# Shaping a nanobody interface against cytochrome c

The starting design was a 112-residue nanobody whose three CDR loops lay across the helices of a cytochrome c from Hyphomicrobiales. All structures and binding outcomes here were in silico predictions, not measurements.

Target: MKRTVFVASLLALGVTAAIAQSDVVEQRQDLMKQMGAQTRPIGGMLRGQEPFDLAKVQAGLKVFADNSQKAATLFPENTKGVGDTEALPSIWENKPKFDTAMSKFNQDAKTALASIKDEASFKAEMPKVMQNCGACHNDFRKKS

Starting nanobody: EVQLVESGGGLVQAGGSLRLSCVASGIDYTLFWMAWYRQPPGNERDWVATILLDLTDYADSVKGRFTVSRDNAKNTLYLQMNSLEPEDTATYYCWDFFDEIWGQGTLVTVSS

Co-folded model of the target and the binder:
């Protein structure tokens, strides 16, 4: 009698929690995809394939700043191993290091957004922002 | 299409040195966001070093022994490997972050 009610309550909570976990994983993946989409035009300008365009640089940096801030809150413990498995367990095993890396990326993006005003400052500052992508992925993303 | 071709691997005694090269073809621009990875026999690929313009970064296991560099005029990425250890035995690959392509690899064997 008490066991039957207890089991039914646990099942209902479990289903609700699983749905909420999937939404969080999808949100962080979408934020990462949006940031990745900015690297092509920025890389093209750094490689000399496209002319320097300050407005595109500023838009990309704003995406990096906004999305890194939001994504940093989307790695709660209950999403470990949920959905797409590209996120390594090391995120949760060393959460302070992961949080520091996300915070550094956010801060570097904001600093660059304030300091990049021309092609010379772009070439000097943007590589520092982009280096955060490689550094974080080496520690916290499954290699393809 | 972009292609990456590694060379310079071979057999070397522990404590020795090698310089690997990765030549890019099919592109008319500067190599500037590149990496070296290595795959030890029977294991997965491990990150070794990254270069982004003038910024470099290294795996802890190779810091102080390996140096990544590039020569833009030759479209070539280099990995200078000093003080080699048997644990450095692997197939070494270069990676282009923007085009997301691998080279074919060059084998390094470090004998004790």
């Amino acid at each position: 009698m008490k066991r039957t009610v207890f089991v039914a309550s646990l099942l209902a909570l479990g289903v609700t929690a699983a749905i909420a976990q999937s939404d969080v994983v999808e949100q962080r993946q979408d934020l990462m995809k949006q940031m990745g989409a900015q690297t092509r035009p920025i890389g093209g300008m750094l490689r000399g394939q496209e002319p320097f365009d300050l407005a595109k640089v500023q838009a990309g940096l704003k995406v990096f700043a906004d999305n890194s801030q939001k994504a940093a809150t989307l790695f709660p413990e209950n999403t470990k191993g949920v959905g797409d498995t590209e996120a390594l367990p090391s995120i949760w095993e060393n959460k302070p290091k992961f949080d520091t890396a996300m915070s550094k990326f956010n801060q570097d993006a904001k600093t660059a957004l304030a300091s990049i005003k021309d092609e010379a400052s772009f070439k000097a500052e943007m590589p520092k922002v982009m280096q955060n992508c490689g550094a974080c992925h080496n520690d916290f993303r499954k290699k393809s | 299409e972009v292609q990456l071709v590694e060379s310079g691997g071979g057999l070397v005694q522990a404590g020795g040195s090698l310089r690997l090269s990765c030549v890019a073809s099919g592109i008319d621009y500067t190599l500037f966001w590149m990496a070296w990875y290595r795959q030890p026999p029977g294991n997965e690929r491990d990150w070794v070093a990254t270069i982004l313009l003038d910024l470099t970064d290294y795996a802890d296991s190779v810091k102080g022994r390996f140096t990544v560099s590039r020569d833009n005029a030759k479209n070539t990425l280099y990995l200078q490997m000093n003080s080699l250890e048997p644990e450095d035995t692997a197939t070494y690959y270069c990676w282009d972050f923007f085009d997301e392509i691998w080279g074919q690899g060059t084998l390094v064997t470090v004998s004790s």

Numbering runs sequentially along each chain, without an antibody scheme. Nanobody CDR1 and CDR3 met the target around its Leu46 and Arg47. CDR2 mostly covered target Pro127 to Gln131, while the nanobody's framework Trp47 rested on target Asn138. Each step modified the working design, meaning the best one so far.

## The loops across the target helices

Step 1 tested T50Y in CDR2, where Thr50 had no steady target contact. The variant was predicted to underperform the working design. It found no reliable pose, perhaps because a large ring did not fit there.

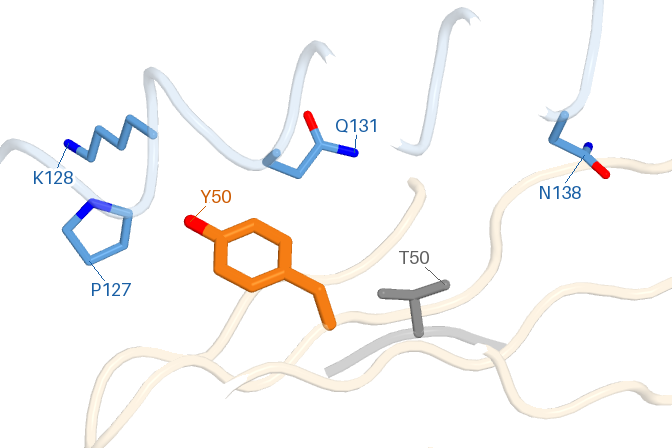
T50Y near target Pro127, Gln131 and Asn138, with the old side chain gray, the new one orange and target residues blue. Each close-up shows one of several predicted models, with close polar atoms joined by dashes; the discussion ignores those that don't recur across predictions.

Step 2 was Y29D in CDR1, replacing a tyrosine that lay against target Arg47 and Gln49. The predicted call was little effect on binding. Aspartate only grazed those residues, suggesting that the ring had been dispensable.

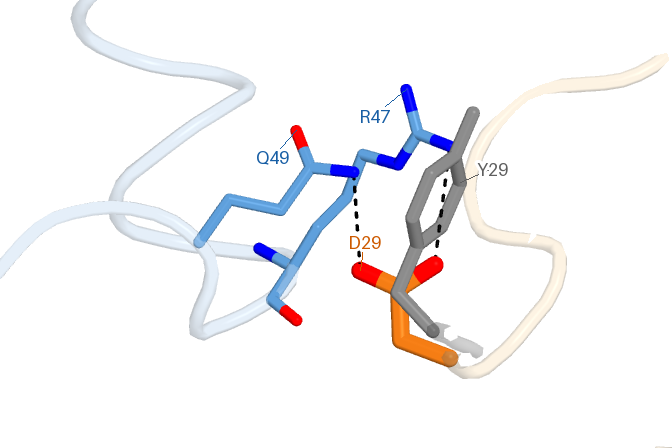
Y29D beside target Arg47 and Gln49.

Step 3 combined T30K, T50L and F98W. Thr30 brushed target Arg47, Thr50 lacked a steady partner, and CDR3's Phe98 sat on target Gly43 and Arg47. This sequence was predicted to bind more loosely. No dependable pose emerged to show which change was responsible.

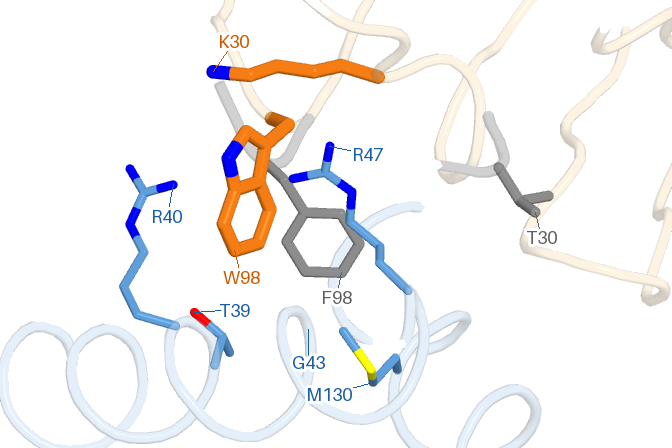
F98W and T30K near target Arg40, Gly43 and Arg47.

Step 4 paired L52R with F98A, replacing the leucine on target Pro127 and Met130 and the ring on target Gly43 and Arg47. Predicted affinity moved sharply downward, and the pose became uncertain. Putting a charge on a nonpolar patch and removing a ring could each have hurt.

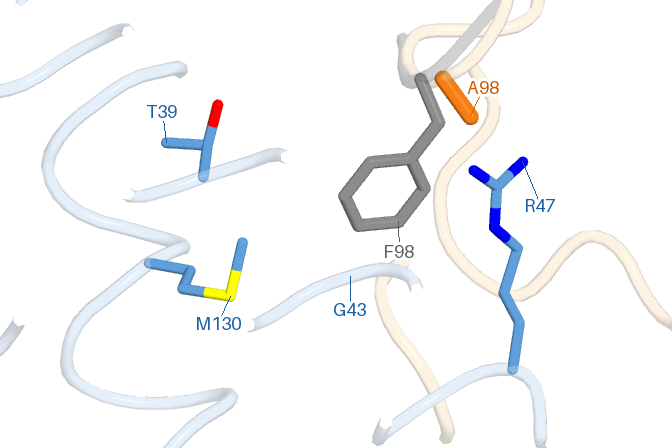
F98A laid onto the earlier pose, near target Gly43, Arg47 and Met130.

Step 5 tried L52S alone, at the same contact with target Pro127 and Met130. Predicted affinity was reduced. The model could not place the nanobody confidently, plausibly because small, polar serine covered that greasy surface poorly.

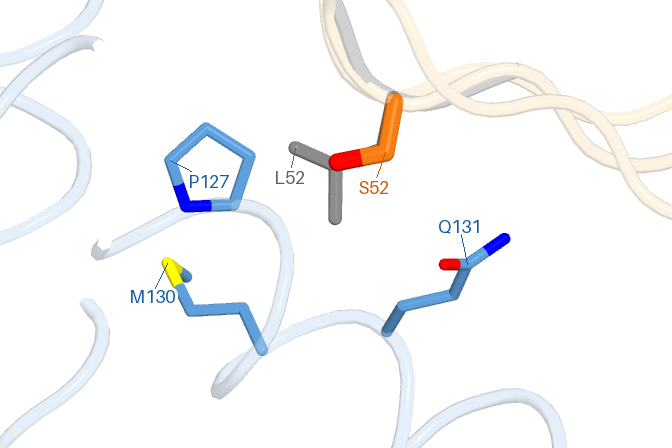
L52S laid onto the earlier pose, near target Pro127, Met130 and Gln131.

Step 6 brought L53V and F98L. Leu53 had touched target Leu46, and Phe98 target Gly43 and Arg47. The pair made essentially no difference to predicted binding. Val53 shifted to target Pro127, while Leu98 formed a backbone hydrogen bond with target Arg40, so new contacts may have offset lost ones. The starting sequence remained the working design.

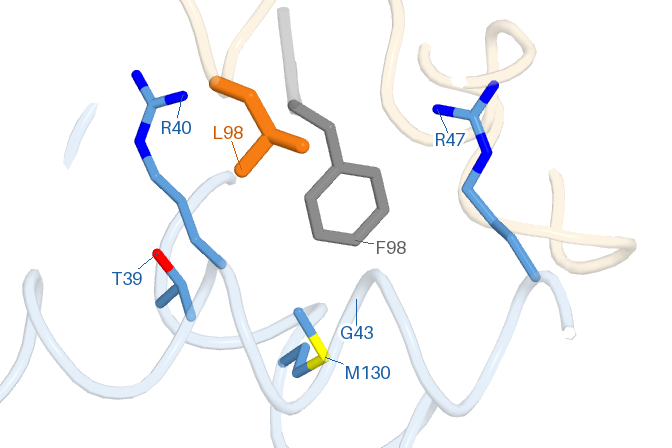
F98L near target Arg40, Gly43 and Arg47.

## Around target Leu46 and Arg47

Step 7 assessed F32V in CDR1, where Phe32 pressed on target Gly43, Leu46 and Arg47. The variant far outperformed the working design in the prediction and replaced it. Valine kept the contacts with target Leu46 and Arg47, and nanobody Leu53 gained one with target Lys123. The smaller side chain probably let the loops settle more comfortably against the helices.

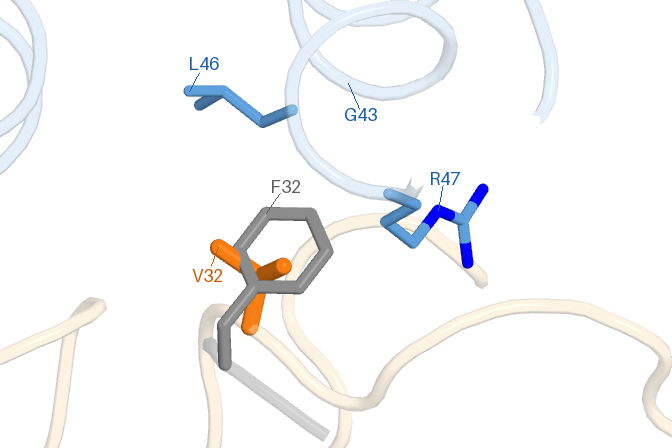
F32V beside target Gly43, Leu46 and Arg47.

Step 8 looked at F98H, with Phe98 now touching target Gly43, Arg47 and Met130. The predicted call was greatly reduced binding. Histidine met target Arg40, Gly43 and Arg47, even hydrogen bonding to the last, but lost Met130. The contacts alone did not explain so large a drop, though the smaller, more polar ring may have covered the helix less well.

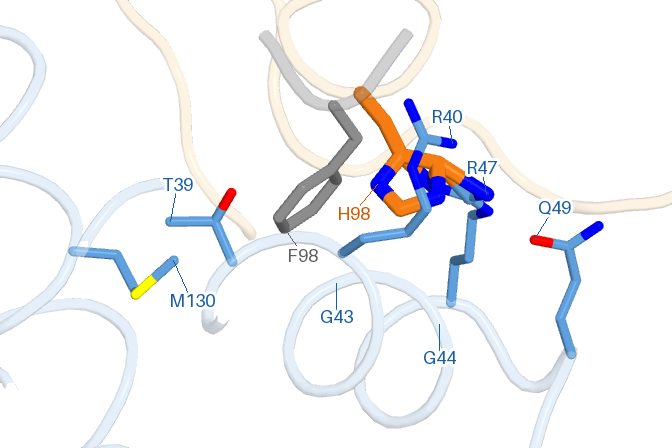
F98H among target Arg40, Gly43, Arg47 and Met130.

Step 9 joined V32I to D99Y. Val32 sat on target Leu46 and Arg47, and CDR3's Asp99 formed a salt bridge with that arginine. The sequence was predicted to bind much more loosely. Ile32 kept both partners, whereas Tyr99 only skimmed target Gln49. Nanobody Leu52 gained target Gln131, and Leu53 lost target Lys123. The missing salt bridge was the obvious suspect, though isoleucine may have contributed.

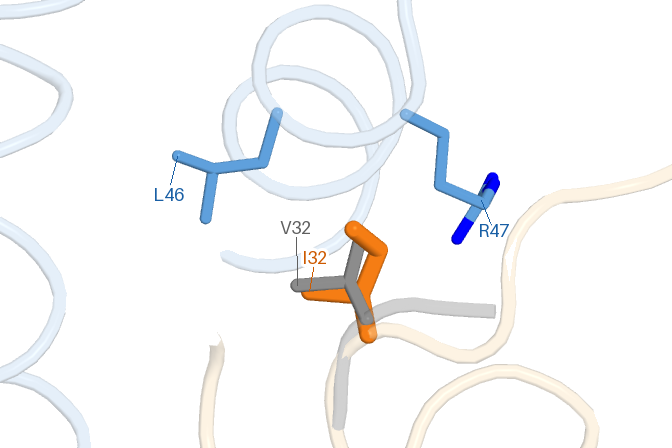
V32I beside target Leu46 and Arg47.

Step 10 changed only the aspartate paired with target Arg47, through D99K. Predicted affinity fell steeply. Lysine found no steady partner, and nanobody Tyr29 lost its contact with the arginine, although Asp28 gained a backbone hydrogen bond with target Gln49. Swapping attraction for like charges was the likely cost, and Asp99 stayed.

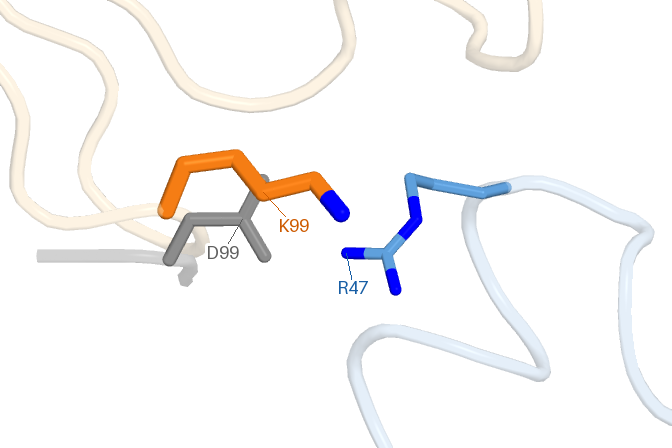
D99K near target Arg47.

## CDR2 and the helix around target Met130

Step 11 introduced L52W, L53I and D96N. Leu52 covered target Pro127 and Met130, Leu53 met target Lys123 and Pro127, and Asp96 lightly touched target Arg47. Predicted affinity was greatly reduced, with no trustworthy pose. Tryptophan may have crowded the helix, or losing an acid near the arginine may have mattered, but neither was isolated.

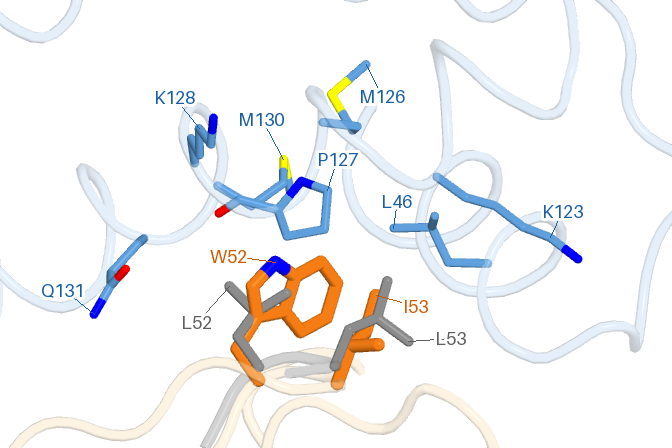
L52W and L53I near target Lys123, Pro127 and Met130.

Step 12 combined T50P and L52V. Thr50 still had no steady contact, and Leu52 lay on target Pro127 and Met130. The result was a better predicted binder, which became the working design. Pro50 nestled against target Gln131 with a backbone hydrogen bond, and Val52 added Gln131 to the leucine's partners. Nanobody Trp33 reached target Thr39, while framework Asp46 and Trp47 replaced Tyr37 in hydrogen bonding to target Asn138. Together, the two compact side chains seemed to allow a closer fit.

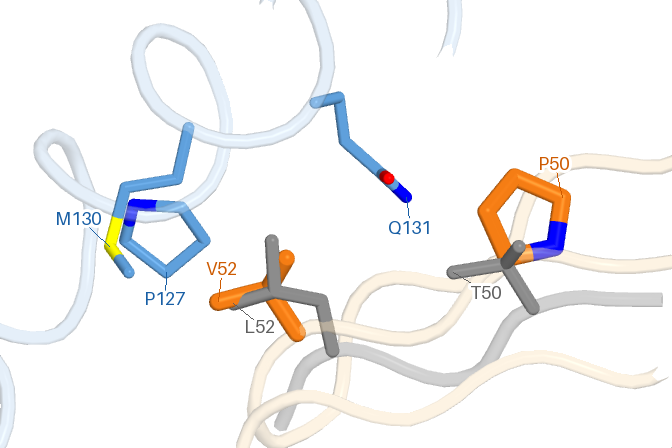
L52V and T50P beside target Pro127, Met130 and Gln131.

## CDR1 and CDR3 along target Thr39 to Gln49

Step 13 assessed Y29G, T30K and F98Y. Tyr29 lay on target Arg47 and Gln49, Thr30 grazed that arginine, and Phe98 touched target Gly43, Arg47 and Met130. The variant was predicted to outperform the working design, and all three changes were kept.

Gly29 made little contact, but Lys30 formed a backbone-to-backbone hydrogen bond with target Arg47. Nanobody Ile27 and Asp28 also engaged that arginine, and Asp28 leaned on target Gln49. Tyr98 spread over target Arg40, Gly43, Gly44 and Arg47, with a backbone hydrogen bond to Arg40. Glycine may have freed CDR1 to approach, and glycines in the target helix offered a flat bed for a ring, but the credit could not be divided.

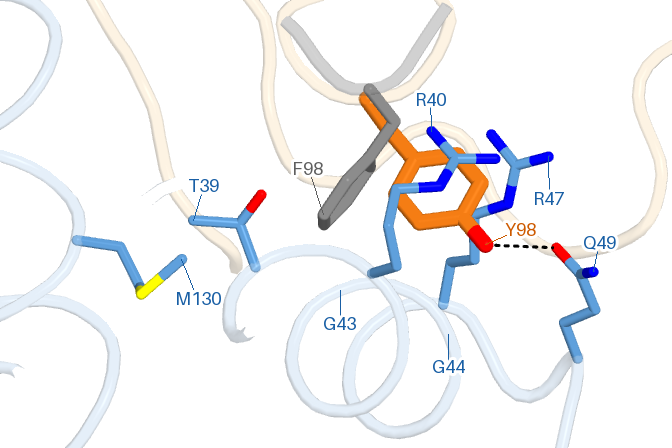
F98Y among target Arg40, Gly43, Gly44 and Arg47.

Step 14 tried G29D, W33M and Y98S. Gly29 brushed target Arg47, Trp33 contacted target Thr39, Met130 and Cys133, and Tyr98 covered the stretch from target Arg40 to Arg47. The predicted call was much weaker binding. Asp29 made only glancing contacts, Met33 moved to target Gly43, Leu46 and Met130, and Ser98 offered just a hydrogen bond to target Arg47. Nanobody Ile27 and Asp28 lost their hold. Removing two large rings probably left the interface underfilled.

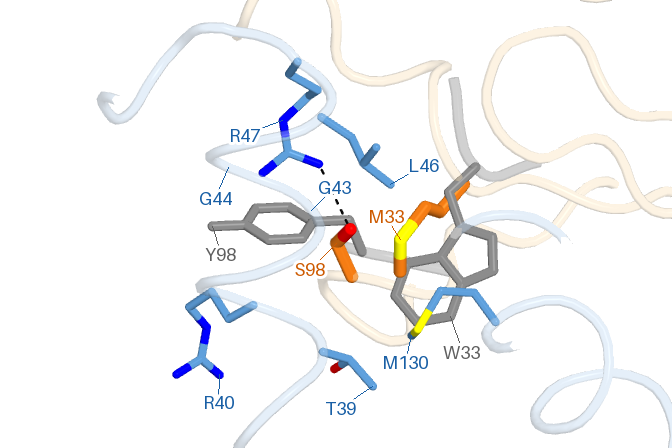
Y98S and W33M near target Thr39, Gly43, Arg47 and Met130.

Step 15 made I27M, D28T and F97L. Ile27 and Asp28 engaged target Arg47, Asp28 also touched target Gln49, and Phe97 rested on target Gly134. The sequence was predicted to bind more loosely. Met27 and Leu97 scarcely reached their partners, Thr28 hydrogen bonded only to target Gln49, and framework Arg45 lost its hydrogen bond with target Lys143. Several small losses may have added up.

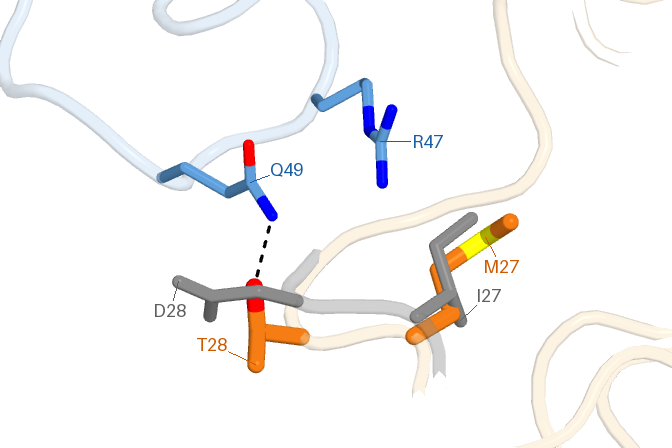
D28T and I27M beside target Arg47 and Gln49.

Step 16 combined W33Y, T56L and Y98V. Trp33 spanned target Thr39, Met130 and Cys133, Thr56 skimmed target Gln131, and Tyr98 lay along target Arg40 to Arg47. Predicted affinity dropped sharply. Tyr33 hydrogen bonded to the backbone of target Met130 but lost Cys133, Leu56 stayed peripheral, and Val98 kept only target Gly43 and Arg47. Nanobody Asp96 gained a salt bridge with that arginine, while Asp28, Arg45 and Pro50 each lost a contact. Reduced aromatic coverage was again a plausible cause.

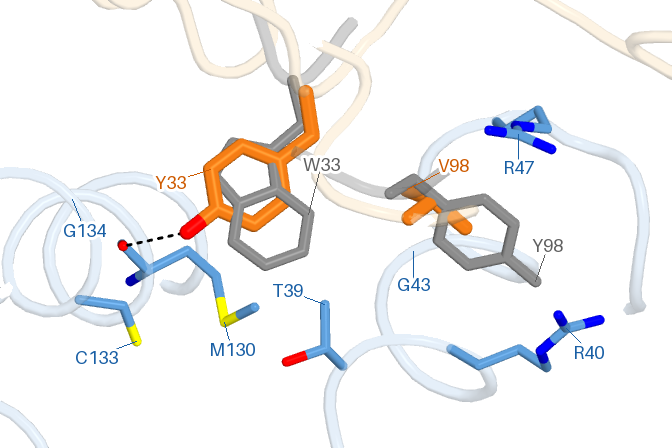
Y98V and W33Y near target Thr39, Gly43, Arg47, Met130 and Cys133.

## The whole interface

The best design came from step 13 and carried Y29G, T30K, F32V, T50P, L52V and F98Y. It had a confidently modelled interface and was predicted to bind far better than the start.

Final nanobody: EVQLVESGGGLVQAGGSLRLSCVASGIDGKLVWMAWYRQPPGNERDWVAPIVLDLTDYADSVKGRFTVSRDNAKNTLYLQMNSLEPEDTATYYCWDFYDEIWGQGTLVTVSS

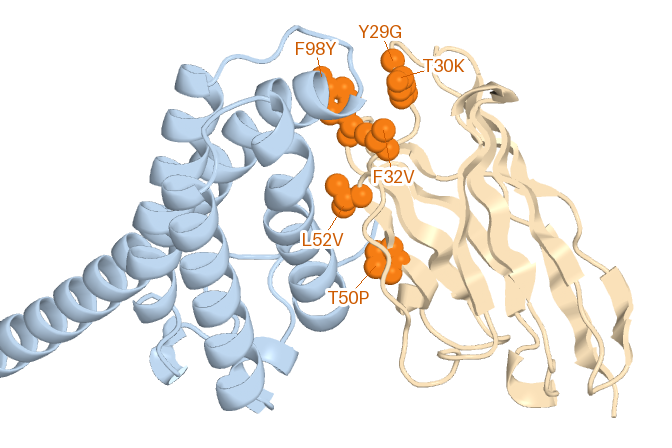
The final complex, with the target pale blue, the nanobody pale orange and side chains that differ from the start as orange spheres.

The predictions favored a nanobody that surrounded target Arg47, with an acid at position 99, compact valine at 32 and the CDR1 backbone close enough to hydrogen bond. They favored small nonpolar residues at nanobody positions 50 and 52 against target Pro127, Met130 and Gln131, while the framework held target Asn138 and Lys143. The best designs also kept Trp33 between the target helices and phenylalanine or tyrosine at 98 over target Gly43, although that support came largely from combined changes.

The changes to avoid, by the same predictions, were a positive charge at 99, histidine at 98, serine at 52 and bulky rings at 32 or 50. Shrinking positions 33 and 98 together also fared poorly, even when it added hydrogen bonds.